# Side-chain replacements in a minibinder against a Treponema PIN domain-containing protein

Target sequence: MLLASDNGMLLYAVIDTNVLVSAFLKENSVPRYIIDYMYAGKIIPVYNEEIIAEYSAVLHRSKFCFPTESVDIAVDAIQEIGLKFDSISITEPIPDPKDIVFYAVTLNARKQFETYLITGNIKHFPANPFVVTPRQFLDILTQ

Starting binder sequence: QIRRAIRIALRRFKRLYEKLKKKREKLLEKGSDPNPEFLFFLDYILFSLYKFFKEAEKEEEKEQ

Predicted starting complex, target first:
């Protein structure tokens, strides 16, 4: 009997900022489990400079009251363990301009890796199987 | 037979782990009163990275 295919393959994901915010806000939540898996090496984050700048800007907002040092470490860790891909031009309409970079970086990374876009706002993006909610992505991870 | 993607990820996660271990040591060395939420978050990441190394070691052993 041949050995089964390697099911320990790393998955790649662009993480919407609101997922990261939600993970900071609430322990024992699906967004937090996604981030747990990322730091445990199950998910390789994909980013570019614009995405990192948004993570930092949003997570440092005083209304969240996150410790500044924790935000800095979290954002730095994503860059240390993740892969940087440039944005590319897209033709599909995306109503919120801030969402464009997340989708475009995902498309660019998909040229080389099975990359997902994890977002709570899947209706804001073109309908594609790689655009998934945190729950949908967690289901992929645990199958 | 070498899993290049896993080996590259191991190197990156190991660099992060060592960097954060040093930061933790420095934080506690001063005898200061570090923010307990920050220390807890730092330890959370360190433990997650440690688990990754243990799983990655098991995967390499299976391939040999």
């Amino acid at each position: 009997m041949l050995l089964a295919s390697d099911n320990g393959m790393l998955l790649y994901a662009v993480i919407d900022t609101n997922v990261l915010v939600s993970a900071f806000l609430k322990e024992n939540s699906v967004p937090r489990y996604i981030i747990d898996y990322m730091y445990a090496g199950k998910i390789i984050p994909v980013y570019n400079e614009e995405i990192i700048a948004e993570y930092s800007a949003v997570l440092h907002r005083s209304k969240f009251c996150f410790p500044t040092e924790s935000v800095d470490i979290a954002v730095d860790a994503i860059q240390e363990i993740g892969l940087k891909f440039d944005s590319i031009s897209i033709t599909e309409p995306i109503p919120d301009p801030k969402d464009i970079v997340f989708y475009a970086v995902t498309l660019n990374a998909r040229k080389q890796f099975e990359t997902y876009l994890i977002t709570g706002n899947i209706k804001h993006f073109p309908a594609n199987p790689f655009v998934v909610t945190p729950r949908q992505f967690l289901d992929i991870l645990t199958q | 037979q070498i899993r290049r993607a896993i080996r590259i990820a191991l190197r990156r996660f190991k660099r992060l782990y060592e960097k954060l271990k040093k930061k933790r040591e420095k934080l506690l060395e001063k005898g200061s009163d570090p923010n307990p939420e920050f220390l807890f978050f730092l330890d959370y990441i360190l433990f997650s990275l440690y688990k990754f190394f243990k799983e990655a070691e098991k995967e390499e052993e299976k391939e040999q």

The target was a PIN domain-containing protein from Treponema, and the site lay mainly on its helices spanning R32 to A40 and E69 to I81. The 64-residue binder set its first helix against target I73, A77, E80 and I81, and its second against target F24, D36, Y39 and S70. All structures and outcomes were computed predictions, and binding was never measured.

## The central faces of the binder helices

Trial 1 combined L to I at position 16, Y to R at 44 and L to V at 49, and predicted affinity was much lower. Binder L16 had rested against target A77, E80 and I81, while binder Y44 had hydrogen-bonded to target D36 and lain against Y39, which binder L49 only grazed. The variant could not be placed reliably. Losing the aromatic ring or reshaping position 16 may have spoiled the fit.

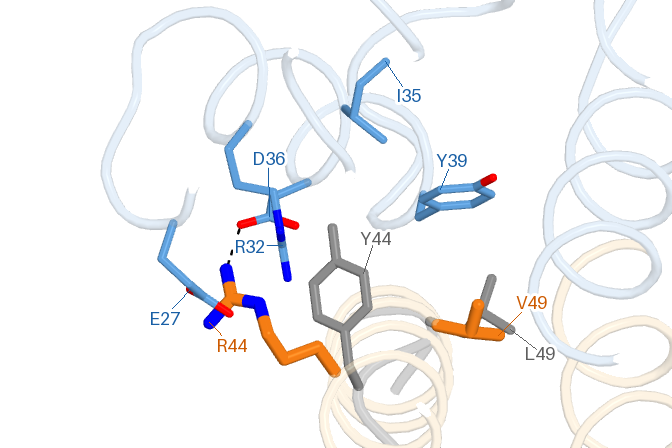
Y to R at 44 and L to V at 49 are shown near target D36 and Y39, with old side chains gray, new ones orange and target residues blue. Only one of the repeated predictions is pictured each time, with dashes for its possible hydrogen bonds; the text goes by what most predictions agree on, which may be fewer bonds.

Trial 2, N to M at position 35 with L to H at 49, was predicted to weaken binding greatly. The original residues had only brushed target P67 and Y39, respectively. These light contacts did not explain the loss, and the variant's placement was uncertain.

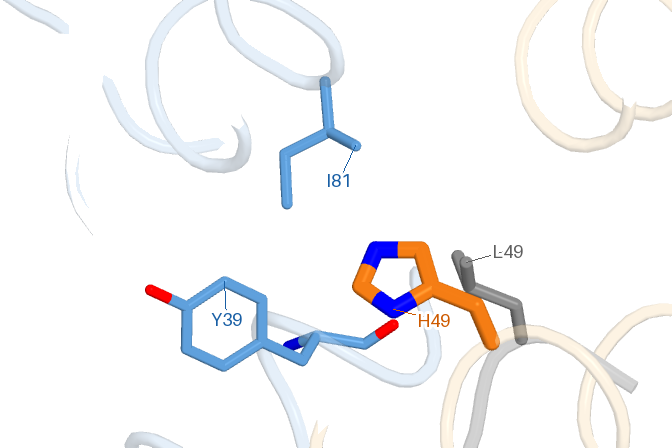
L to H at 49 is shown with target Y39 and I81.

Trial 3 replaced F with L at both positions 38 and 41, leaving predicted affinity about the same. Binder L38 still met target E69, S70 and I73, while binder L41 kept target S70 and exchanged F24 and A74 for I73. Elsewhere, binder R15 gained a salt bridge to target E80, and binder R12 lost its hydrogen bond to the target G82 backbone. Leucine apparently supplied enough nonpolar surface, but the starting design was retained.

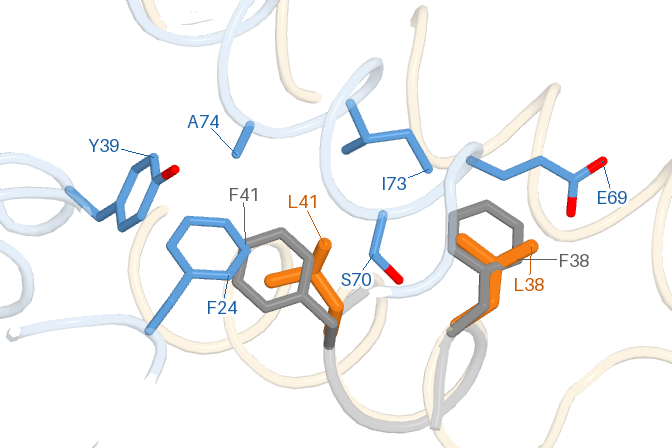
F to L at 38 and 41 is shown with target F24, E69, S70, I73 and A74.

In trial 4, Y to W at position 44 and S to N at 48 gave a design predicted to bind worse. Binder W44 kept the hydrogen bond to target D36 and reached target R32 and I35. Binder N48 added target D36 and A40 to the serine's contact with Y39. Binder R12 lost contact with target I81, but the contacts offered no clear reason for the decline.

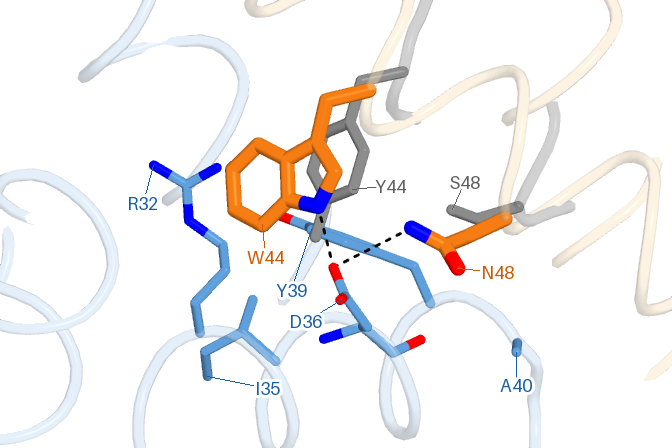
Y to W at 44 and S to N at 48 are shown with target R32, I35, D36, Y39 and A40.

Trial 5 paired F to S at position 41 with F to L at 52, and predicted affinity was far lower. Binder F41 had covered target F24, S70 and A74, and binder F52 had lain over target A40 and G41. No dependable complex emerged. Small, polar serine probably left a largely nonpolar patch uncovered, although either replacement could have contributed.

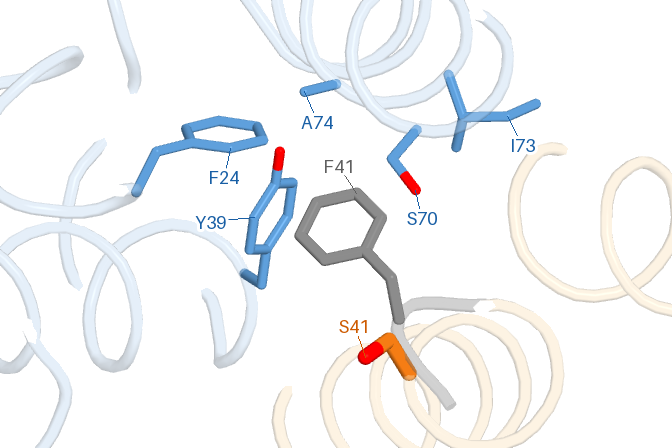
F to S at 41, superimposed on the earlier design's pose, is shown with target F24, S70 and A74.

Trial 6 introduced L to Y at position 16, K to I at 19 and F to S at 52, and was predicted to weaken binding sharply. The variant had no reliable placement. Tyrosine may have crowded the leucine's site beside target A77, isoleucine could not preserve the lysine's salt bridge to target E80, and serine lacked a ring to cover target A40 and G41.

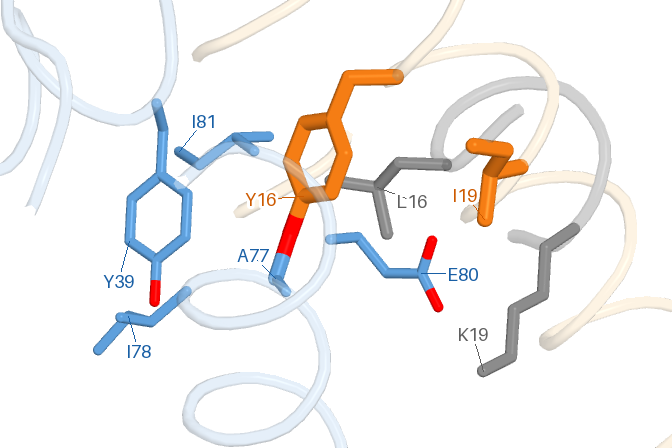
L to Y at 16 and K to I at 19 are shown with target A77, E80 and I81.

With R to M at position 12, F to H at 38 and S to M at 48, the trial 7 design was predicted to bind much worse. Its orientation on the target was unresolved. Methionine could not reproduce the arginine's hydrogen bond to target G82, and histidine may have been too polar beside target I73. Position 48 also became bulkier next to target Y39.

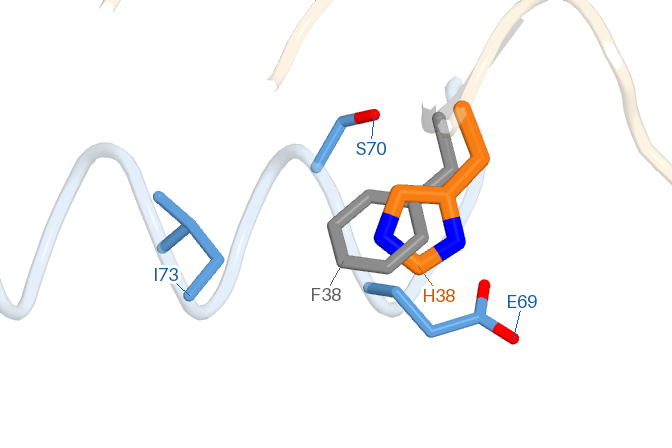
F to H at 38, superimposed on the earlier design's pose, is shown with target E69, S70 and I73.

Trial 8, A to F at position 5 with I to E at 45, gave much lower predicted affinity. Binder A5 had scarcely reached target L10 and Y12, whereas binder I45 had sat against target Y39. Burying a carboxylate there would plausibly be costly, but no trustworthy complex was available to support this.

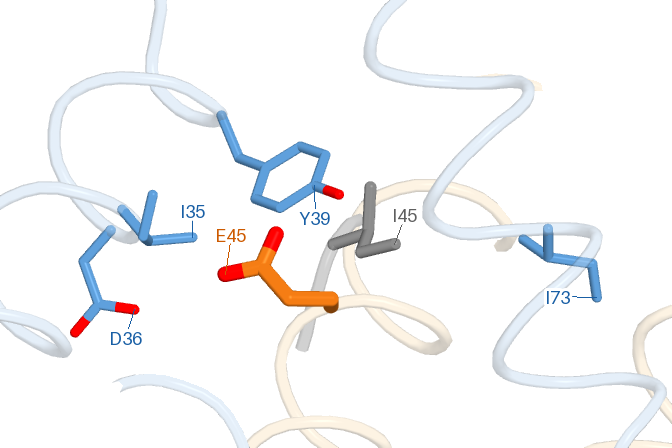
I to E at 45 is shown with target I35, D36, Y39 and I73.

## The margins of the site

Trial 9 made the replacements K to M at position 19 and K to E at 23, which were predicted to weaken binding greatly. The lysines had paired with target E80 and leaned on target I73, respectively. New contacts could not be assigned, but a more negative helix probably suited target D76 and E80 poorly.

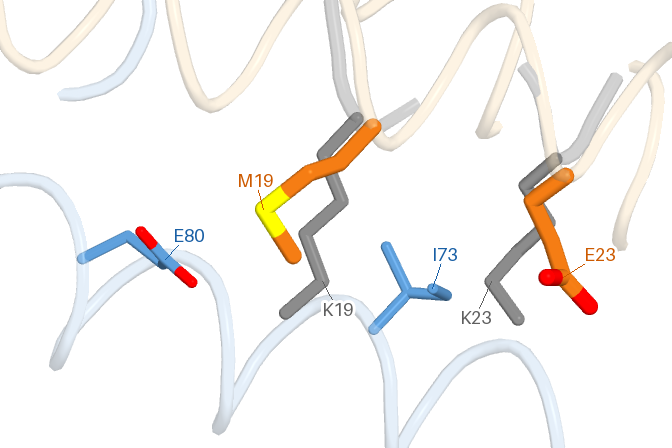
K to M at 19 and K to E at 23, superimposed on the earlier design's pose, are shown with target I73 and E80.

After K to G at position 19 and E to V at 37 in trial 10, predicted affinity was far lower. The variant, which found no well-defined position, lacked the lysine that paired with target E80 and the glutamate that touched target P67. Glycine may also have destabilized the first helix.

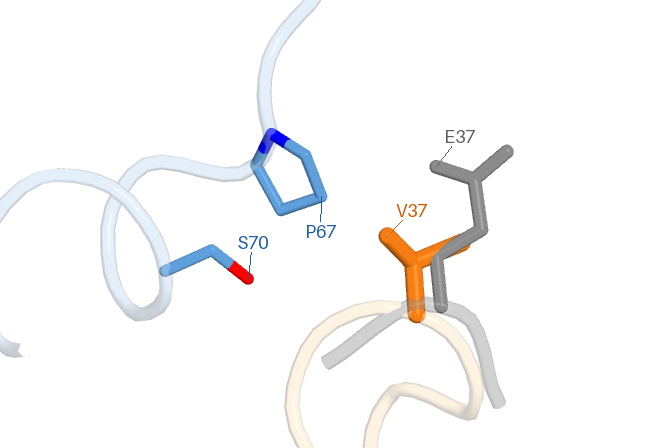
E to V at 37 is shown with target P67 and S70.

Trial 11 combined A to M at position 5 with A to R at 9 and was predicted to strengthen binding. Binder M5, like alanine, only skimmed target L10 and Y12. Binder R9 turned a marginal contact into packing against target I44 and added a hydrogen bond to the target G41 backbone, so its longer reach was the likelier cause, though it was not tested alone. Binder R15 also paired with target E80 and binder F41 reached target I73, while binder R12 and L16 withdrew from target I81. This became the best design so far.

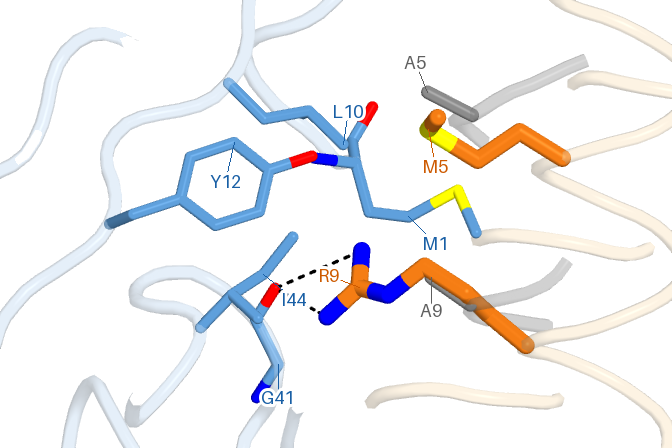
A to R at 9 and A to M at 5 are shown with target L10, Y12, G41 and I44.

## The surfaces around target S70 and Y39

Trial 12 added Q to M at position 1, F to L at 38 and F to I at 53, and predicted affinity was higher. Binder L38 kept the phenylalanine's contacts with target E69 and S70 but not I73. Positions 1 and 53 had no persistent target contact before or after, so the contacts did not explain the gain. All three replacements were carried forward.

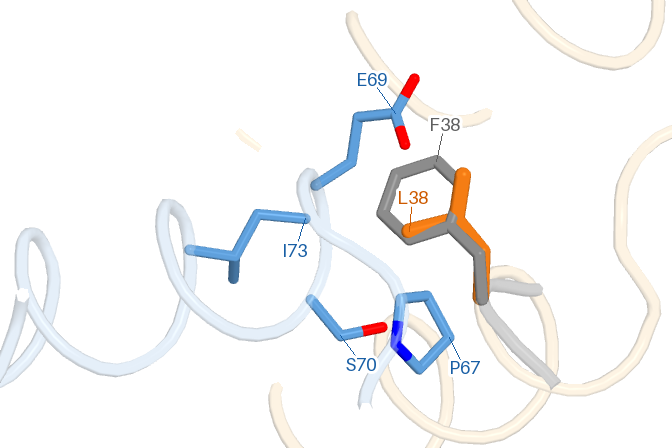
F to L at 38 is shown with target P67, E69, S70 and I73.

The trial 13 design, with L to H at position 38, F to L at 41 and L to M at 42, was predicted to bind far worse than the best design so far. Binder H38 met target P67 in place of E69 and S70, and binder L41 lost target I73 and A74, although binder M42 reached I73. Despite some new polar contacts, binder R12 and K19 lost their links to target G82 and D76, respectively. Because L41 had been tolerated in trial 3, and H38 had also featured in trial 7, histidine was a plausible cause.

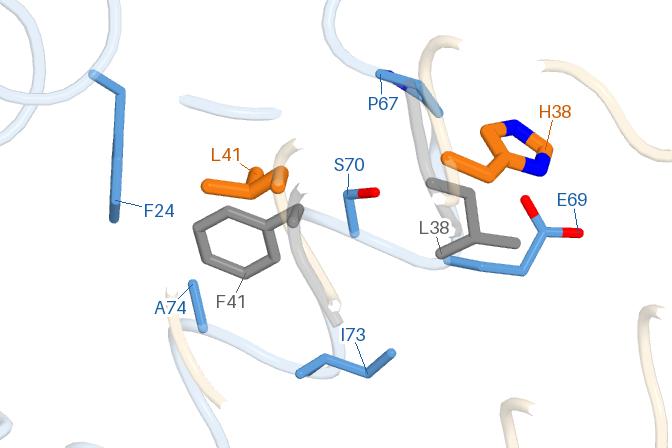
F to L at 41 and L to H at 38 are shown with target F24, P67, S70 and I73.

Trial 14, R to K at position 15 with S to N at 48, left predicted affinity essentially unchanged. Binder K15 did not maintain the salt bridge to target E80, while binder N48 kept target Y39 and added A40. The effects may have been small or may have cancelled, and neither replacement was kept.

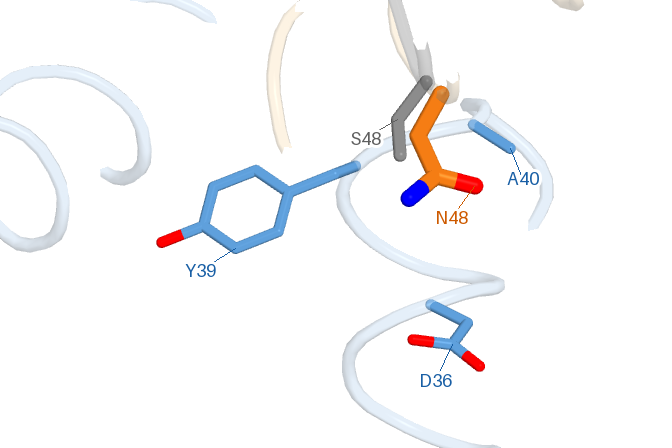
S to N at 48 is shown with target D36, Y39 and A40.

Trial 15 brought F to M at position 13, L to M at 20 and E to A at 37, which together were predicted to weaken binding greatly. Binder M13 kept target I81 but lost G41, and binder Y44 no longer lay against target D36. Binder position 20 still touched target I73, and position 37 remained peripheral. A flat ring at 13 may have covered the target glycine better than flexible methionine did.

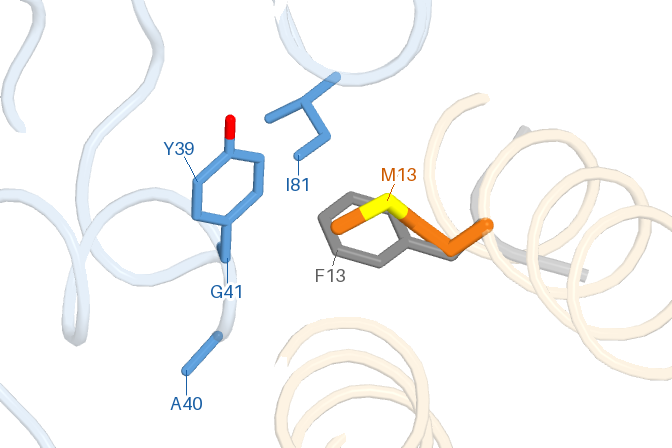
F to M at 13 is shown with target Y39, A40, G41 and I81.

In trial 16, K to E at position 21, P to K at 36 and F to I at 41 gave lower predicted affinity. Positions 21 and 36 made no lasting target contact in either design. Binder I41 retained only target S70, giving up F24, I73 and A74, and binder L38 lost target S70. The shorter, beta-branched side chain probably could not span the patch.

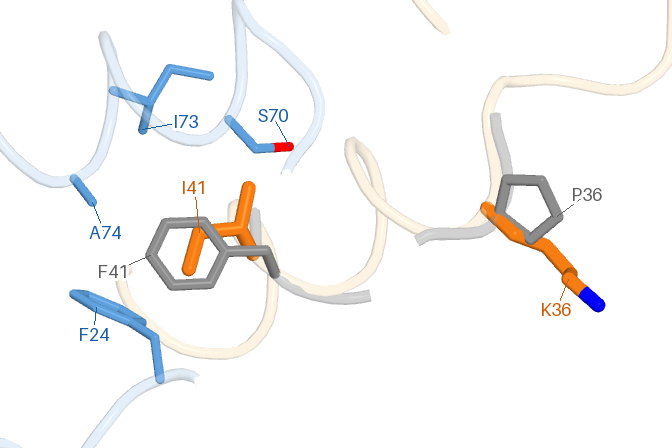
F to I at 41 and P to K at 36 are shown with target F24, S70, I73 and A74.

## The whole interface

The best design overall came from trial 12 and carried M1, M5, R9, L38 and I53. It was predicted to bind far better than the start, with a confidently modelled interface.

Final binder sequence: MIRRMIRIRLRRFKRLYEKLKKKREKLLEKGSDPNPELLFFLDYILFSLYKFIKEAEKEEEKEQ

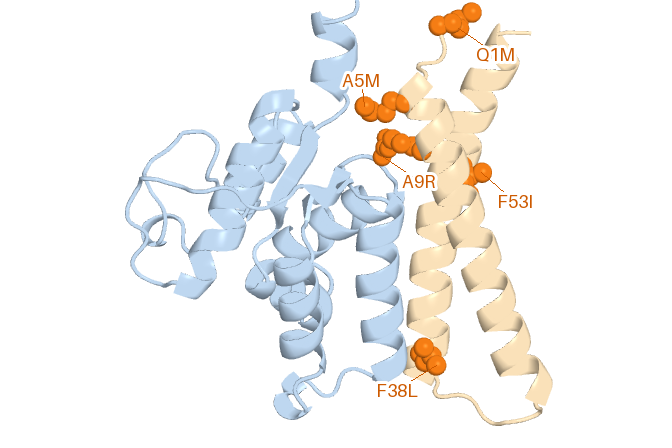
The final complex is shown with the target pale blue, the binder pale orange and side chains that differ from the start as orange spheres.

The predictions favored a nonpolar core, with binder F13, L16 and L20 along target I81, A77 and I73, binder F41 over target F24 and A74, and binder Y44, I45 and F52 around target Y39 to G41. Leucine or phenylalanine suited binder position 38, and serine or asparagine suited 48. Around this core they favored hydrogen-bond donors and positive charge: binder R9 and R12 for the backbone of target G41 and G82, binder K19 for the acidic target D76 and E80 region, and binder Y44 for target D36.

Because replacements came in groups, the cautions for single positions were inferences. The predictions disfavored designs with histidine at binder position 38 or 49, serine or isoleucine at 41, arginine or tryptophan at 44, or glutamate at 23 or 45, as well as those that gave up binder F13, K19 or F52.